The target is a DUF6974 domain-containing protein from Alphaproteobacteria, and the sequence shown may be only one domain of it. The binder is a nanobody, a single antibody domain that usually meets its target through three loops, CDR1, CDR2 and CDR3. Structures and binding changes alike are computed with a structure prediction model; nothing here is measured in a lab. Residues are numbered sequentially along each chain as shown.

Target sequence: MTKLMNVTIQTFKTENEMELSISRWDGVKDQFMPLFRDAGLVRYSTSKVWNREGQFQLLHVFEYRDQEAAEACIPIWQKIETKWKEKIENVTSGYRGVLIDQFNFDHHHH

Starting binder: DVQLVESGGGLVQPGGSLRLSCAASESISNFPYMAWYRQGPGEQRELVAVITRSGRQIYADSVKGRFTISRDNAKNMVYLLMSNLRPEDTAVYYCNRDENAPWGQGTQVTVSS

Here is the predicted structure of the unmutated complex.
């Protein structure tokens, strides 16, 4: 059961920069997955935003076991950002919420 | 400005143990986490272990089962107990509370026969 949700919209100046960001994550993600699992990241999904014409945006949804799990993930995210000298310019906007209801209609896990 | 001083490194044979210490100049109790990192020769600094404010511990796969991170808030200390050391654990070890915060000098750990 997920207790904390974080939704982040990441906006890039160009499509190429957005695609580079996706490629960078894809190239390192397996290295960090065990750390995220132990820290309490329950689910992470990334989507390309399709209904904002002229904008290049990724929608990130993080489901953390609780606030402490979110805090434990901070150094992991920070370490990932240090993998590249050249930073991709972007603007982020986010919301954090406490999960009060959730249903999974594709799977039943007890 | 929080200053961090690492100590306890040294030369040790494979299979040996060391306890590293990190002394903070200010209270560490309010930081969301403290962490140990290491940097081997010619390598990027890598995350080794994390301890959260409440004491939850997270480890890199390469050290899991061999290293233990702990903290003593009353003494403003963070520790890394390293056991069953291997040559690939050779590195300068650093503690920090934020990748973007100033780094200390670190403490050298060398595992060699």
């Amino acid at each position: 059961m997920t207790k904390l949700m974080n939704v982040t919209i990441q906006t890039f100046k160009t499509e190429n920069e957005m695609e580079l960001s996706i490629s960078r994550w894809d190239g390192v993600k397996d290295q960090f997955m065990p750390l995220f699992r132990d820290a309490g990241l329950v689910r992470y999904s990334t989507s390309k935003v399709w209904n904002r014409e002229g904008q290049f945006q990724l929608l990130h949804v993080f489901e953390y076991r609780d606030q402490e799990a979110a805090e434990a993930c901070i150094p992991i995210w920070q370490k990932i950002e240090t993998k590249w000298k050249e930073k991709i310019e972007n603007v982020t906007s986010g919301y954090r919420g406490v999960l009060i209801d959730q249903f999974n209609f594709d799977h039943h896990h007890h | 400005d929080v200053q961090l001083v690492e100590s306890g490194g040294g030369l040790v044979q494979p299979g040996g143990s060391l306890r590293l210490s990190c002394a903070a100049s200010e209270s560490i109790s309010n930081f969301p986490y403290m962490a140990w990192y290491r940097q081997g020769p010619g390598e990027q600094r890598e995350l080794v272990a994390v301890i959260t404010r409440s004491g939850r511990q997270i480890y890199a796969d390469s050290v899991k089962g061999r290293f233990t991170i702990s903290r003593d808030n009353a003494k403003n200390m963070v520790y890394l107990l390293m056991s069953n050391l291997r040559p690939e654990d050779t590195a300068v070890y650093y503690c920090n509370r934020d990748e973007n915060a100033p780094w200390g000098q670190g403490t050298q750990v060398t595992v060699s026969s």

In the starting model, the nanobody lies mainly across target helices. CDR1 places Pro32 against the target's Glu71 and Tyr33 against Ile74 and Pro75. CDR2 covers a stretch with acidic Asp38, Glu68 and Glu71 beside small, greasy Ala39 and Ala72. CDR3 reaches Gln78 and Lys79, where binder Glu99 forms a salt bridge with the lysine. Each variant below is built from the best design so far, and its mutations are kept only if the calculation favors it.

Begin with I58S + D98E + E99V. In CDR2, Ile58 rests against the target's Asp38 and Ala39. In CDR3, Asp98 hydrogen-bonds to Gln78, while Glu99 holds Lys79 by a salt bridge and Gln78 through its backbone. What happens when all three change?

Prediction: the variant is strongly disfavored by the calculation. None of the new side chains settles into a reliable position. Losing a greasy contact and a charge pair may both contribute, but the trio can't be untangled.

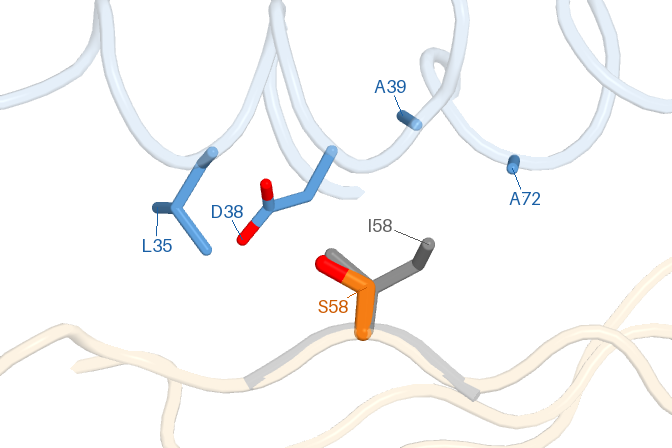
Close-up of I58S, laid onto the earlier design's pose, near target Leu35, Asp38, Ala39 and Ala72, with the old side chain gray, the new one orange and the target's residues blue. Each close-up shows one of several predicted models, with close polar atoms joined by dashes; the text follows the consensus of the predictions, so the two can differ.

Next comes T52H, a single mutation in CDR2. Thr52 hydrogen-bonds to the target's Glu68 and also touches Ala72. Can a larger, ring-shaped polar side chain take its place?

Prediction: T52H is predicted to destabilize the complex by a wide margin. His52 has no dependable placement, so the contacts offer no direct explanation; its bulk may be hard to fit where threonine sat.

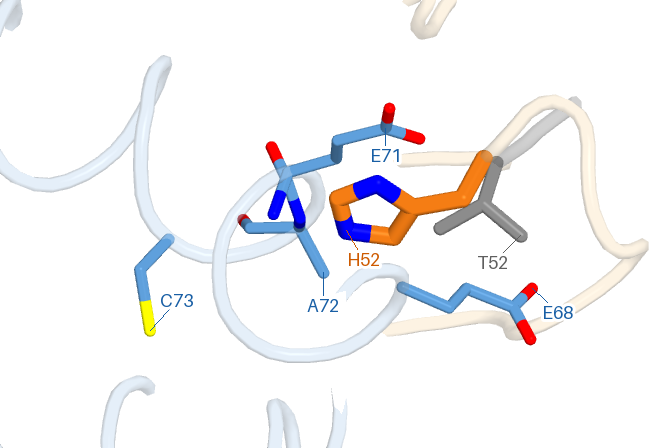
Close-up of T52H, laid onto the earlier design's pose, with target Glu68, Glu71, Ala72 and Cys73.

Neighboring Arg53 forms a salt bridge with the target's Glu71. How does R53F, which swaps that charge for an aromatic ring, fare?

Prediction: the calculation disfavors it heavily. Phe53 isn't placed with confidence, and a likely reason is that an uncharged ring cannot pair with Glu71.

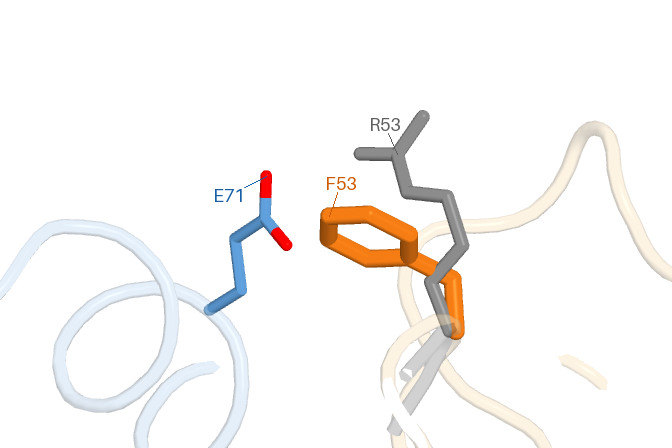
Close-up of R53F, laid onto the earlier design's pose, with target Glu71.

Now consider S54L + Y59W + D98T. Ser54 hydrogen-bonds to the target's Glu68, Tyr59 only brushes Leu35 and Asp38, and Asp98 hydrogen-bonds to Gln78. Would you make all three trades?

Prediction: this variant, too, is strongly disfavored. The model gives no trustworthy position for any of the new residues. Leucine cannot replace serine's hydrogen bond to Glu68, which may be part of the cost, but no single mutation can be blamed.

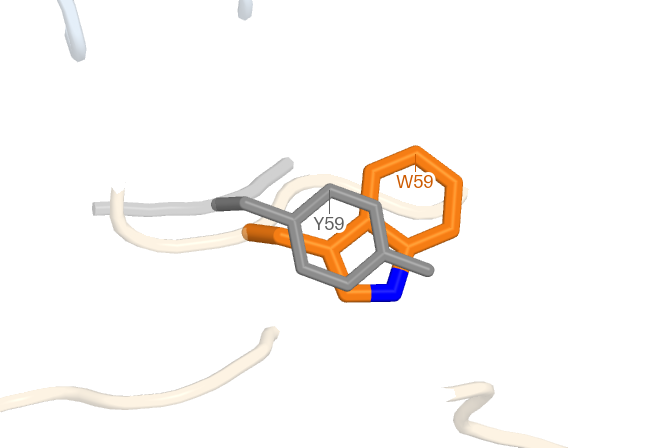
Close-up of Y59W, with no target residue close enough to be drawn.

Return to Arg53 and its salt bridge with Glu71. R53K keeps the positive charge on a different side chain. Is the charge enough?

Prediction: R53K is disfavored, though less severely than R53F. The position of Lys53 is uncertain. Charge alone seems not to suffice here, perhaps because arginine's larger charged group suits Glu71 better.

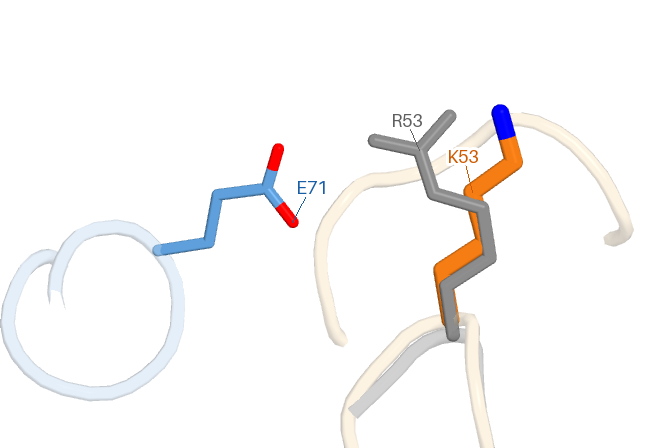
Close-up of R53K, with target Glu71.

What about V50Y + Y59G + D98E? Val50 rests against the target's Pro75, Tyr59 makes only slight contact with Leu35 and Asp38, and Asp98 hydrogen-bonds to Gln78. One side chain grows, one disappears and one lengthens.

Prediction: together they are predicted to destabilize the complex strongly. No new contact is modelled reliably. Tyrosine may be too bulky for valine's place, but the variant does not isolate that effect.

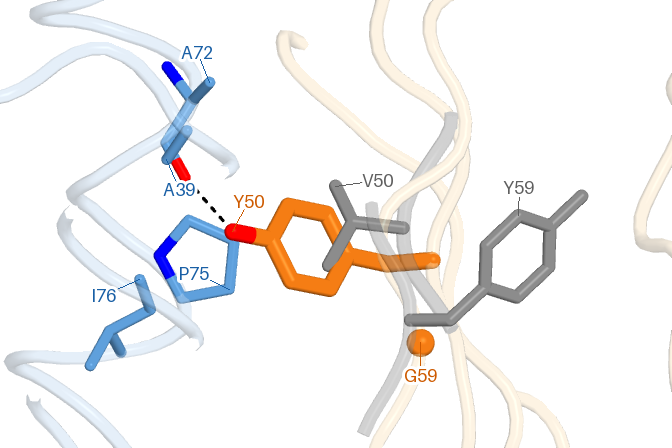
Close-up of V50Y and Y59G, with target Ala39, Ala72, Pro75 and Ile76.

Consider D98S on its own. Asp98 hydrogen-bonds to the target's Gln78, and serine is smaller and uncharged. Does the trade pay?

Prediction: D98S is favored by the calculation and is carried forward. Ser98 only grazes Gln78, so the contacts don't explain the gain; a small, neutral side chain may simply suit this spot better.

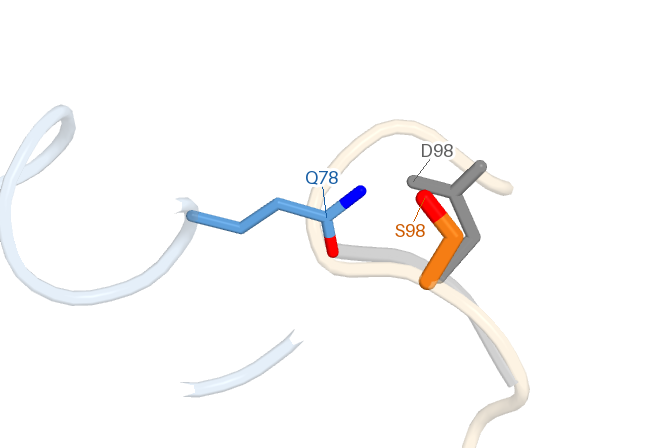
Close-up of D98S, with target Gln78.

With Ser98 in place, try Y33H + S54T + I58V. Tyr33 lies against the target's Ile74 and Pro75 and hydrogen-bonds to Gln78; Ser54 hydrogen-bonds to Glu68; Ile58 covers Asp38 and Ala39. Are these fairly modest exchanges tolerated?

Prediction: the variant is disfavored, and the best design so far stands. The new side chains are not confidently positioned. Histidine is more polar than tyrosine's ring and may suit Ile74 and Pro75 less well, but the three effects are mixed.

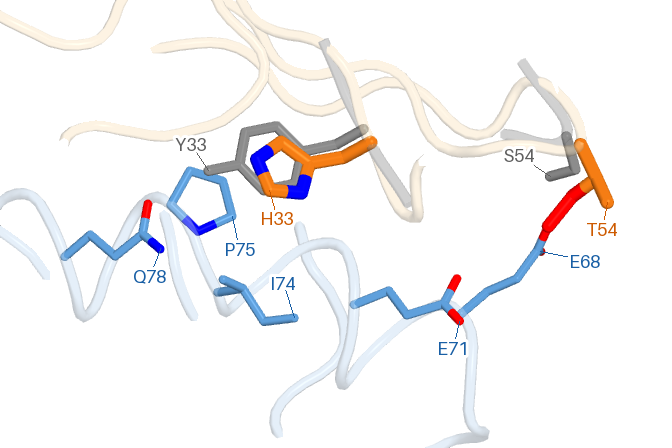
Close-up of Y33H and S54T, with target Glu68, Glu71, Ile74, Pro75 and Gln78.

Arg53 comes up again, this time as R53P. The arginine still pairs with the target's Glu71. What would proline do there?

Prediction: R53P is strongly disfavored. Pro53 has no clear pose, and like phenylalanine it carries no charge to offer Glu71.

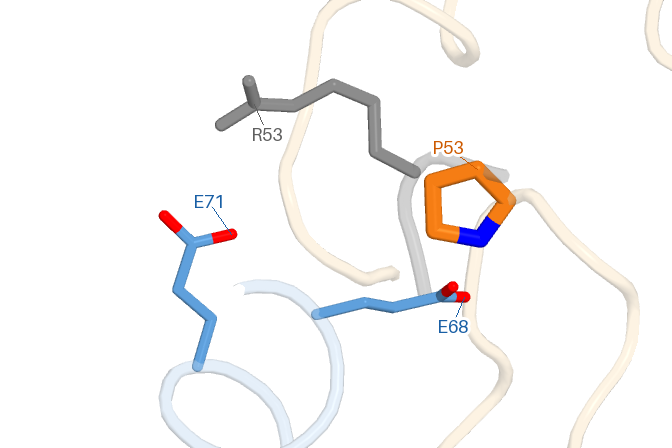
Close-up of R53P, with target Glu68 and Glu71.

I58F keeps position 58 greasy but makes it larger and aromatic. Ile58 covers the target's Asp38 and Ala39. Is there room?

Prediction: the calculation comes down hard against it. The model does not place Phe58 convincingly, which fits a site too tight for a bulky ring, though this is only an inference.

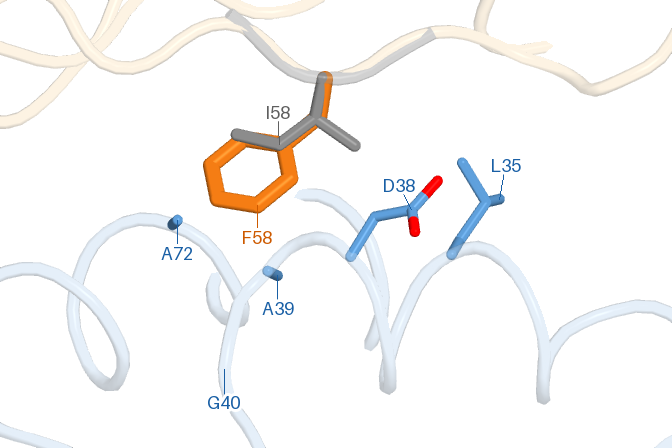
Close-up of I58F, laid onto the earlier design's pose, with target Leu35, Asp38, Ala39, Gly40 and Ala72.

Now take T52L + S54R + E99Q. Thr52 and Ser54 both hydrogen-bond to the target's Glu68, and Thr52 also touches Ala72. Glu99 forms its salt bridge with Lys79, its backbone bonds to Gln78, and it lies against Thr82. Does adding a positive charge at 54 make up for the other changes?

Prediction: the combination is predicted to destabilize the complex greatly. None of the replacements has a firm position. Neutral glutamine cannot form a salt bridge with Lys79, a plausible part of the loss, but the variant leaves Arg54 unjudged.

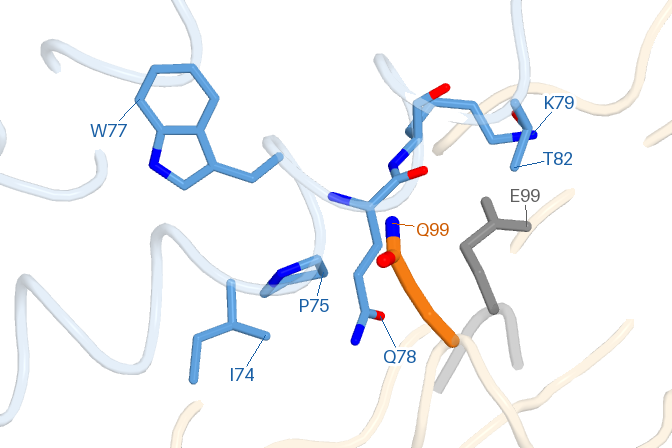
Close-up of E99Q, laid onto the earlier design's pose, with target Ile74, Pro75, Trp77, Gln78, Lys79 and Thr82.

S54K tests a positive charge at that position alone. Ser54 hydrogen-bonds to the target's Glu68. Is lysine a better neighbor?

Prediction: S54K is predicted to stabilize the complex, and Lys54 joins the best design so far. Its side chain makes only light contact with Glu68, while the backbone of binder Arg56 gains a hydrogen bond to that same residue. Opposite charges probably help.

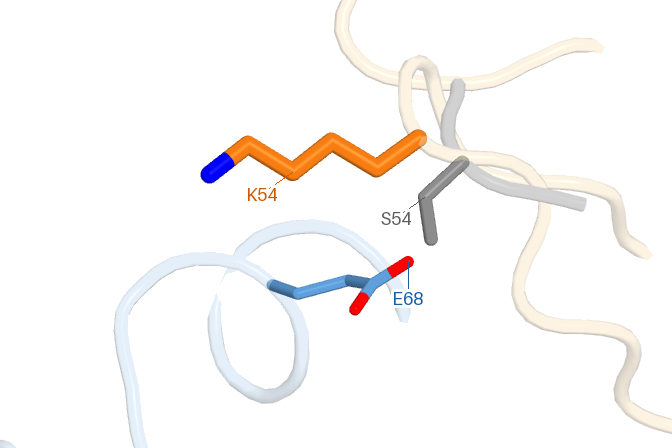
Close-up of S54K, with target Glu68.

E99L puts a greasy side chain where Glu99 pairs with the target's Lys79 and contacts Gln78 and Thr82. Could extra greasiness compensate?

Prediction: E99L is strongly disfavored. Leu99 still rests against Gln78, but the salt bridge is gone, and binder Tyr37 loses its contact with Lys79. The missing charge pair is the likeliest reason.

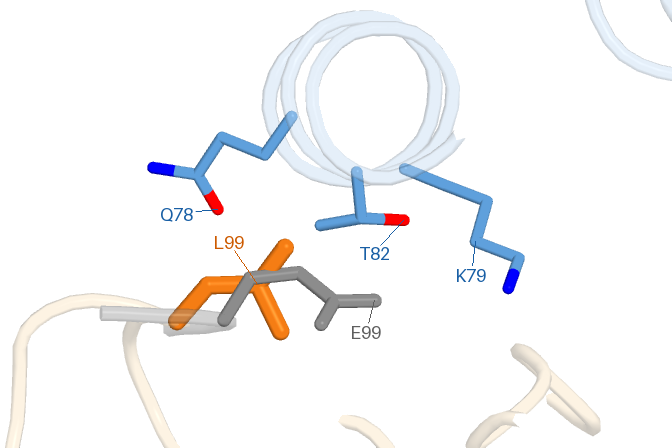
Close-up of E99L, with target Gln78, Lys79 and Thr82.

Next is Y33F + T52M + S98N. Tyr33 touches the target's Ile74 and Pro75 and hydrogen-bonds to Gln78, Thr52 hydrogen-bonds to Glu68, and Ser98 barely reaches Gln78. Which matters more, the contacts kept or the bonds given up?

Prediction: the variant is disfavored. Phe33 keeps its greasy contacts, and Met52 touches Glu68, Glu71 and Ala72, but the hydrogen bonds of Tyr33 and Thr52 vanish. So do Arg53's salt bridge with Glu71, Arg56's backbone bond to Glu68 and Ile58's contact with Asp38. Methionine cannot replace threonine's hydrogen bond, but which mutation causes the wider losses is unclear.

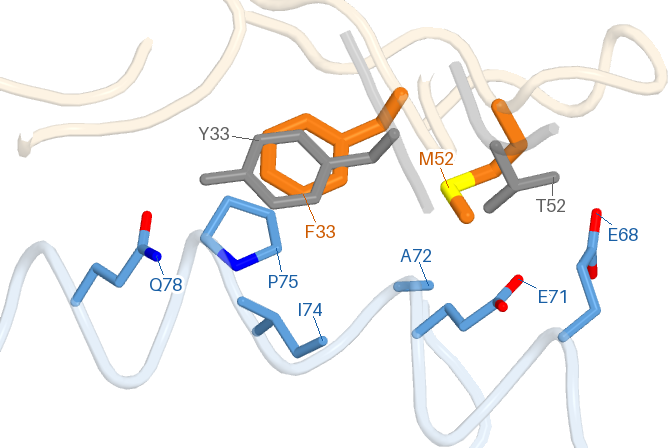
Close-up of Y33F and T52M, with target Glu68, Glu71, Ala72, Ile74, Pro75 and Gln78.

Ser98 makes only slight contact with the target's Gln78. Does S98Y, with a much larger side chain, fill the space usefully?

Prediction: quite the reverse, as S98Y is strongly disfavored. Tyr98 touches Gln78 no more than serine does, while binder Tyr37 and Glu99 lose their contacts against Lys79. Its bulk may disturb these neighbors.

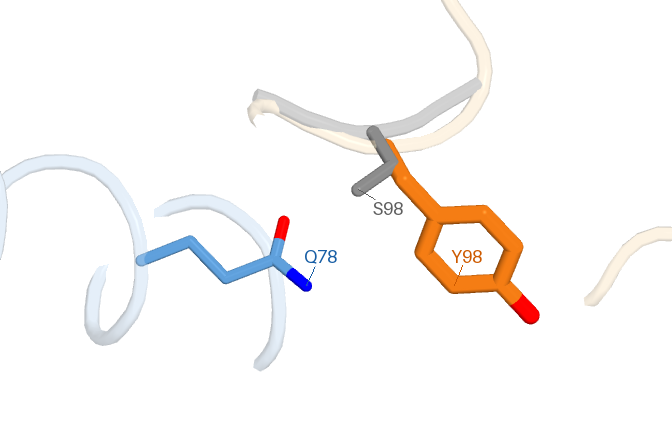
Close-up of S98Y, with target Gln78.

Y33E replaces an aromatic ring with a negative charge. Tyr33 sits against the target's Ile74 and Pro75 and bonds to Gln78. How does glutamate do?

Prediction: very poorly, with the complex predicted to be strongly destabilized. Glu33 has no settled pose. A charged side chain is a poor match for greasy Ile74 and Pro75.

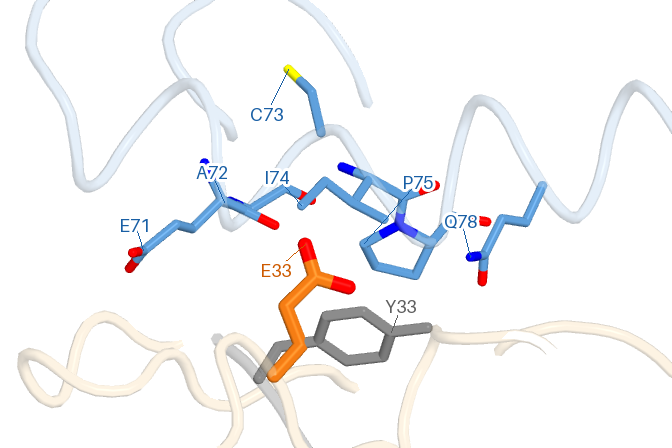
Close-up of Y33E, laid onto the earlier design's pose, with target Glu71, Ala72, Cys73, Ile74, Pro75 and Gln78.

P32K + Y33F + I58V changes two neighbors in CDR1 and one residue in CDR2. Pro32 lies against the target's Glu71, Tyr33 against Ile74 and Pro75 with a bond to Gln78, and Ile58 against Asp38 and Ala39. What is the net effect?

Prediction: the variant is favored, and all three mutations are carried forward. Each new side chain keeps its predecessor's greasy or surface contacts, though the bond to Gln78 is lost. The backbones of Lys54 and Gly55 gain hydrogen bonds to Glu68, and Arg56 now touches Ala69. Lys32 brings a positive charge to Glu71, which may help, but the credit can't be divided.

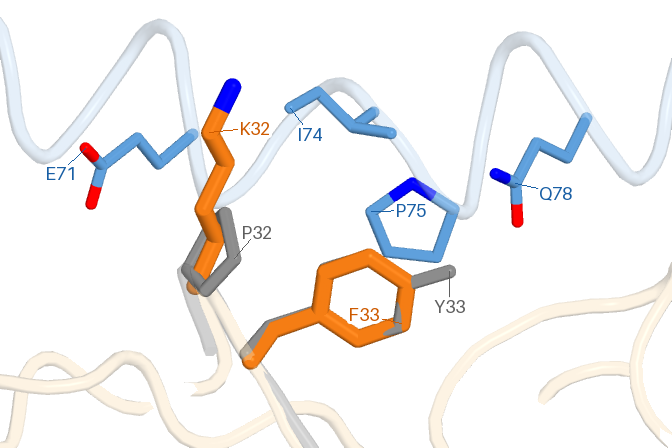
Close-up of Y33F and P32K, with target Glu71, Ile74, Pro75 and Gln78.

Finally, K54E reverses the charge at position 54, where the backbone of Lys54 hydrogen-bonds to the target's Glu68. Does the sign matter?

Prediction: K54E is disfavored, so Lys54 stays. Glu54 lies against Glu68, but the backbone bond is lost. Two negative charges side by side probably repel each other.

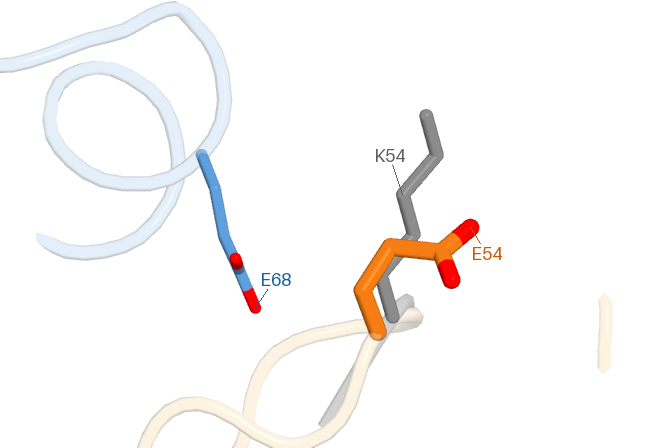
Close-up of K54E, with target Glu68.

The overall best is therefore the design carrying P32K + Y33F + S54K + I58V + D98S. The calculation favors it strongly over the start, with moderate confidence in its modelled interface.

Final binder: DVQLVESGGGLVQPGGSLRLSCAASESISNFKFMAWYRQGPGEQRELVAVITRKGRQVYADSVKGRFTISRDNAKNMVYLLMSNLRPEDTAVYYCNRSENAPWGQGTQVTVSS

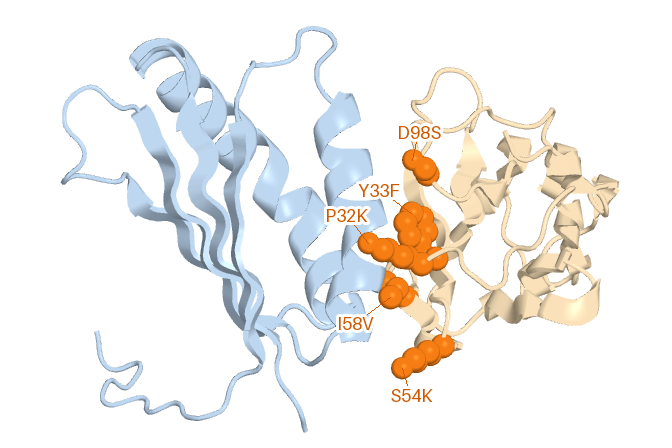
The whole final complex, with the target pale blue, the binder pale orange and the side chains that differ from the start shown as orange spheres.

What does this target want from a binder? The predictions favor positive charge facing its acidic helix surface. Arg53 is the clearest case: phenylalanine, proline and even lysine are all disfavored there. Lysine is favored at 54 and glutamate is not, while Lys32 is supported only as part of a group. At 99 the need reverses: a negative charge should meet Lys79, and leucine alone is costly.

Between these charges, position 33 calls for an aromatic ring against Ile74 and Pro75. Glutamate fails there, while phenylalanine appears in one favored and one disfavored combination. Position 58 seems to want a compact, greasy side chain: phenylalanine is disfavored, and valine's record is mixed because it always comes with other changes. Threonine remains the best choice tried at 52, where histidine alone is strongly disfavored. At 98, small serine is favored and bulky tyrosine is not.

The things to avoid, then, are bulk at 52, 58 and 98, lost or reversed charge at 53, 54 and 99, and a charged side chain at 33. All of this is what the predictions favor; whether any of these designs really binds remains unknown.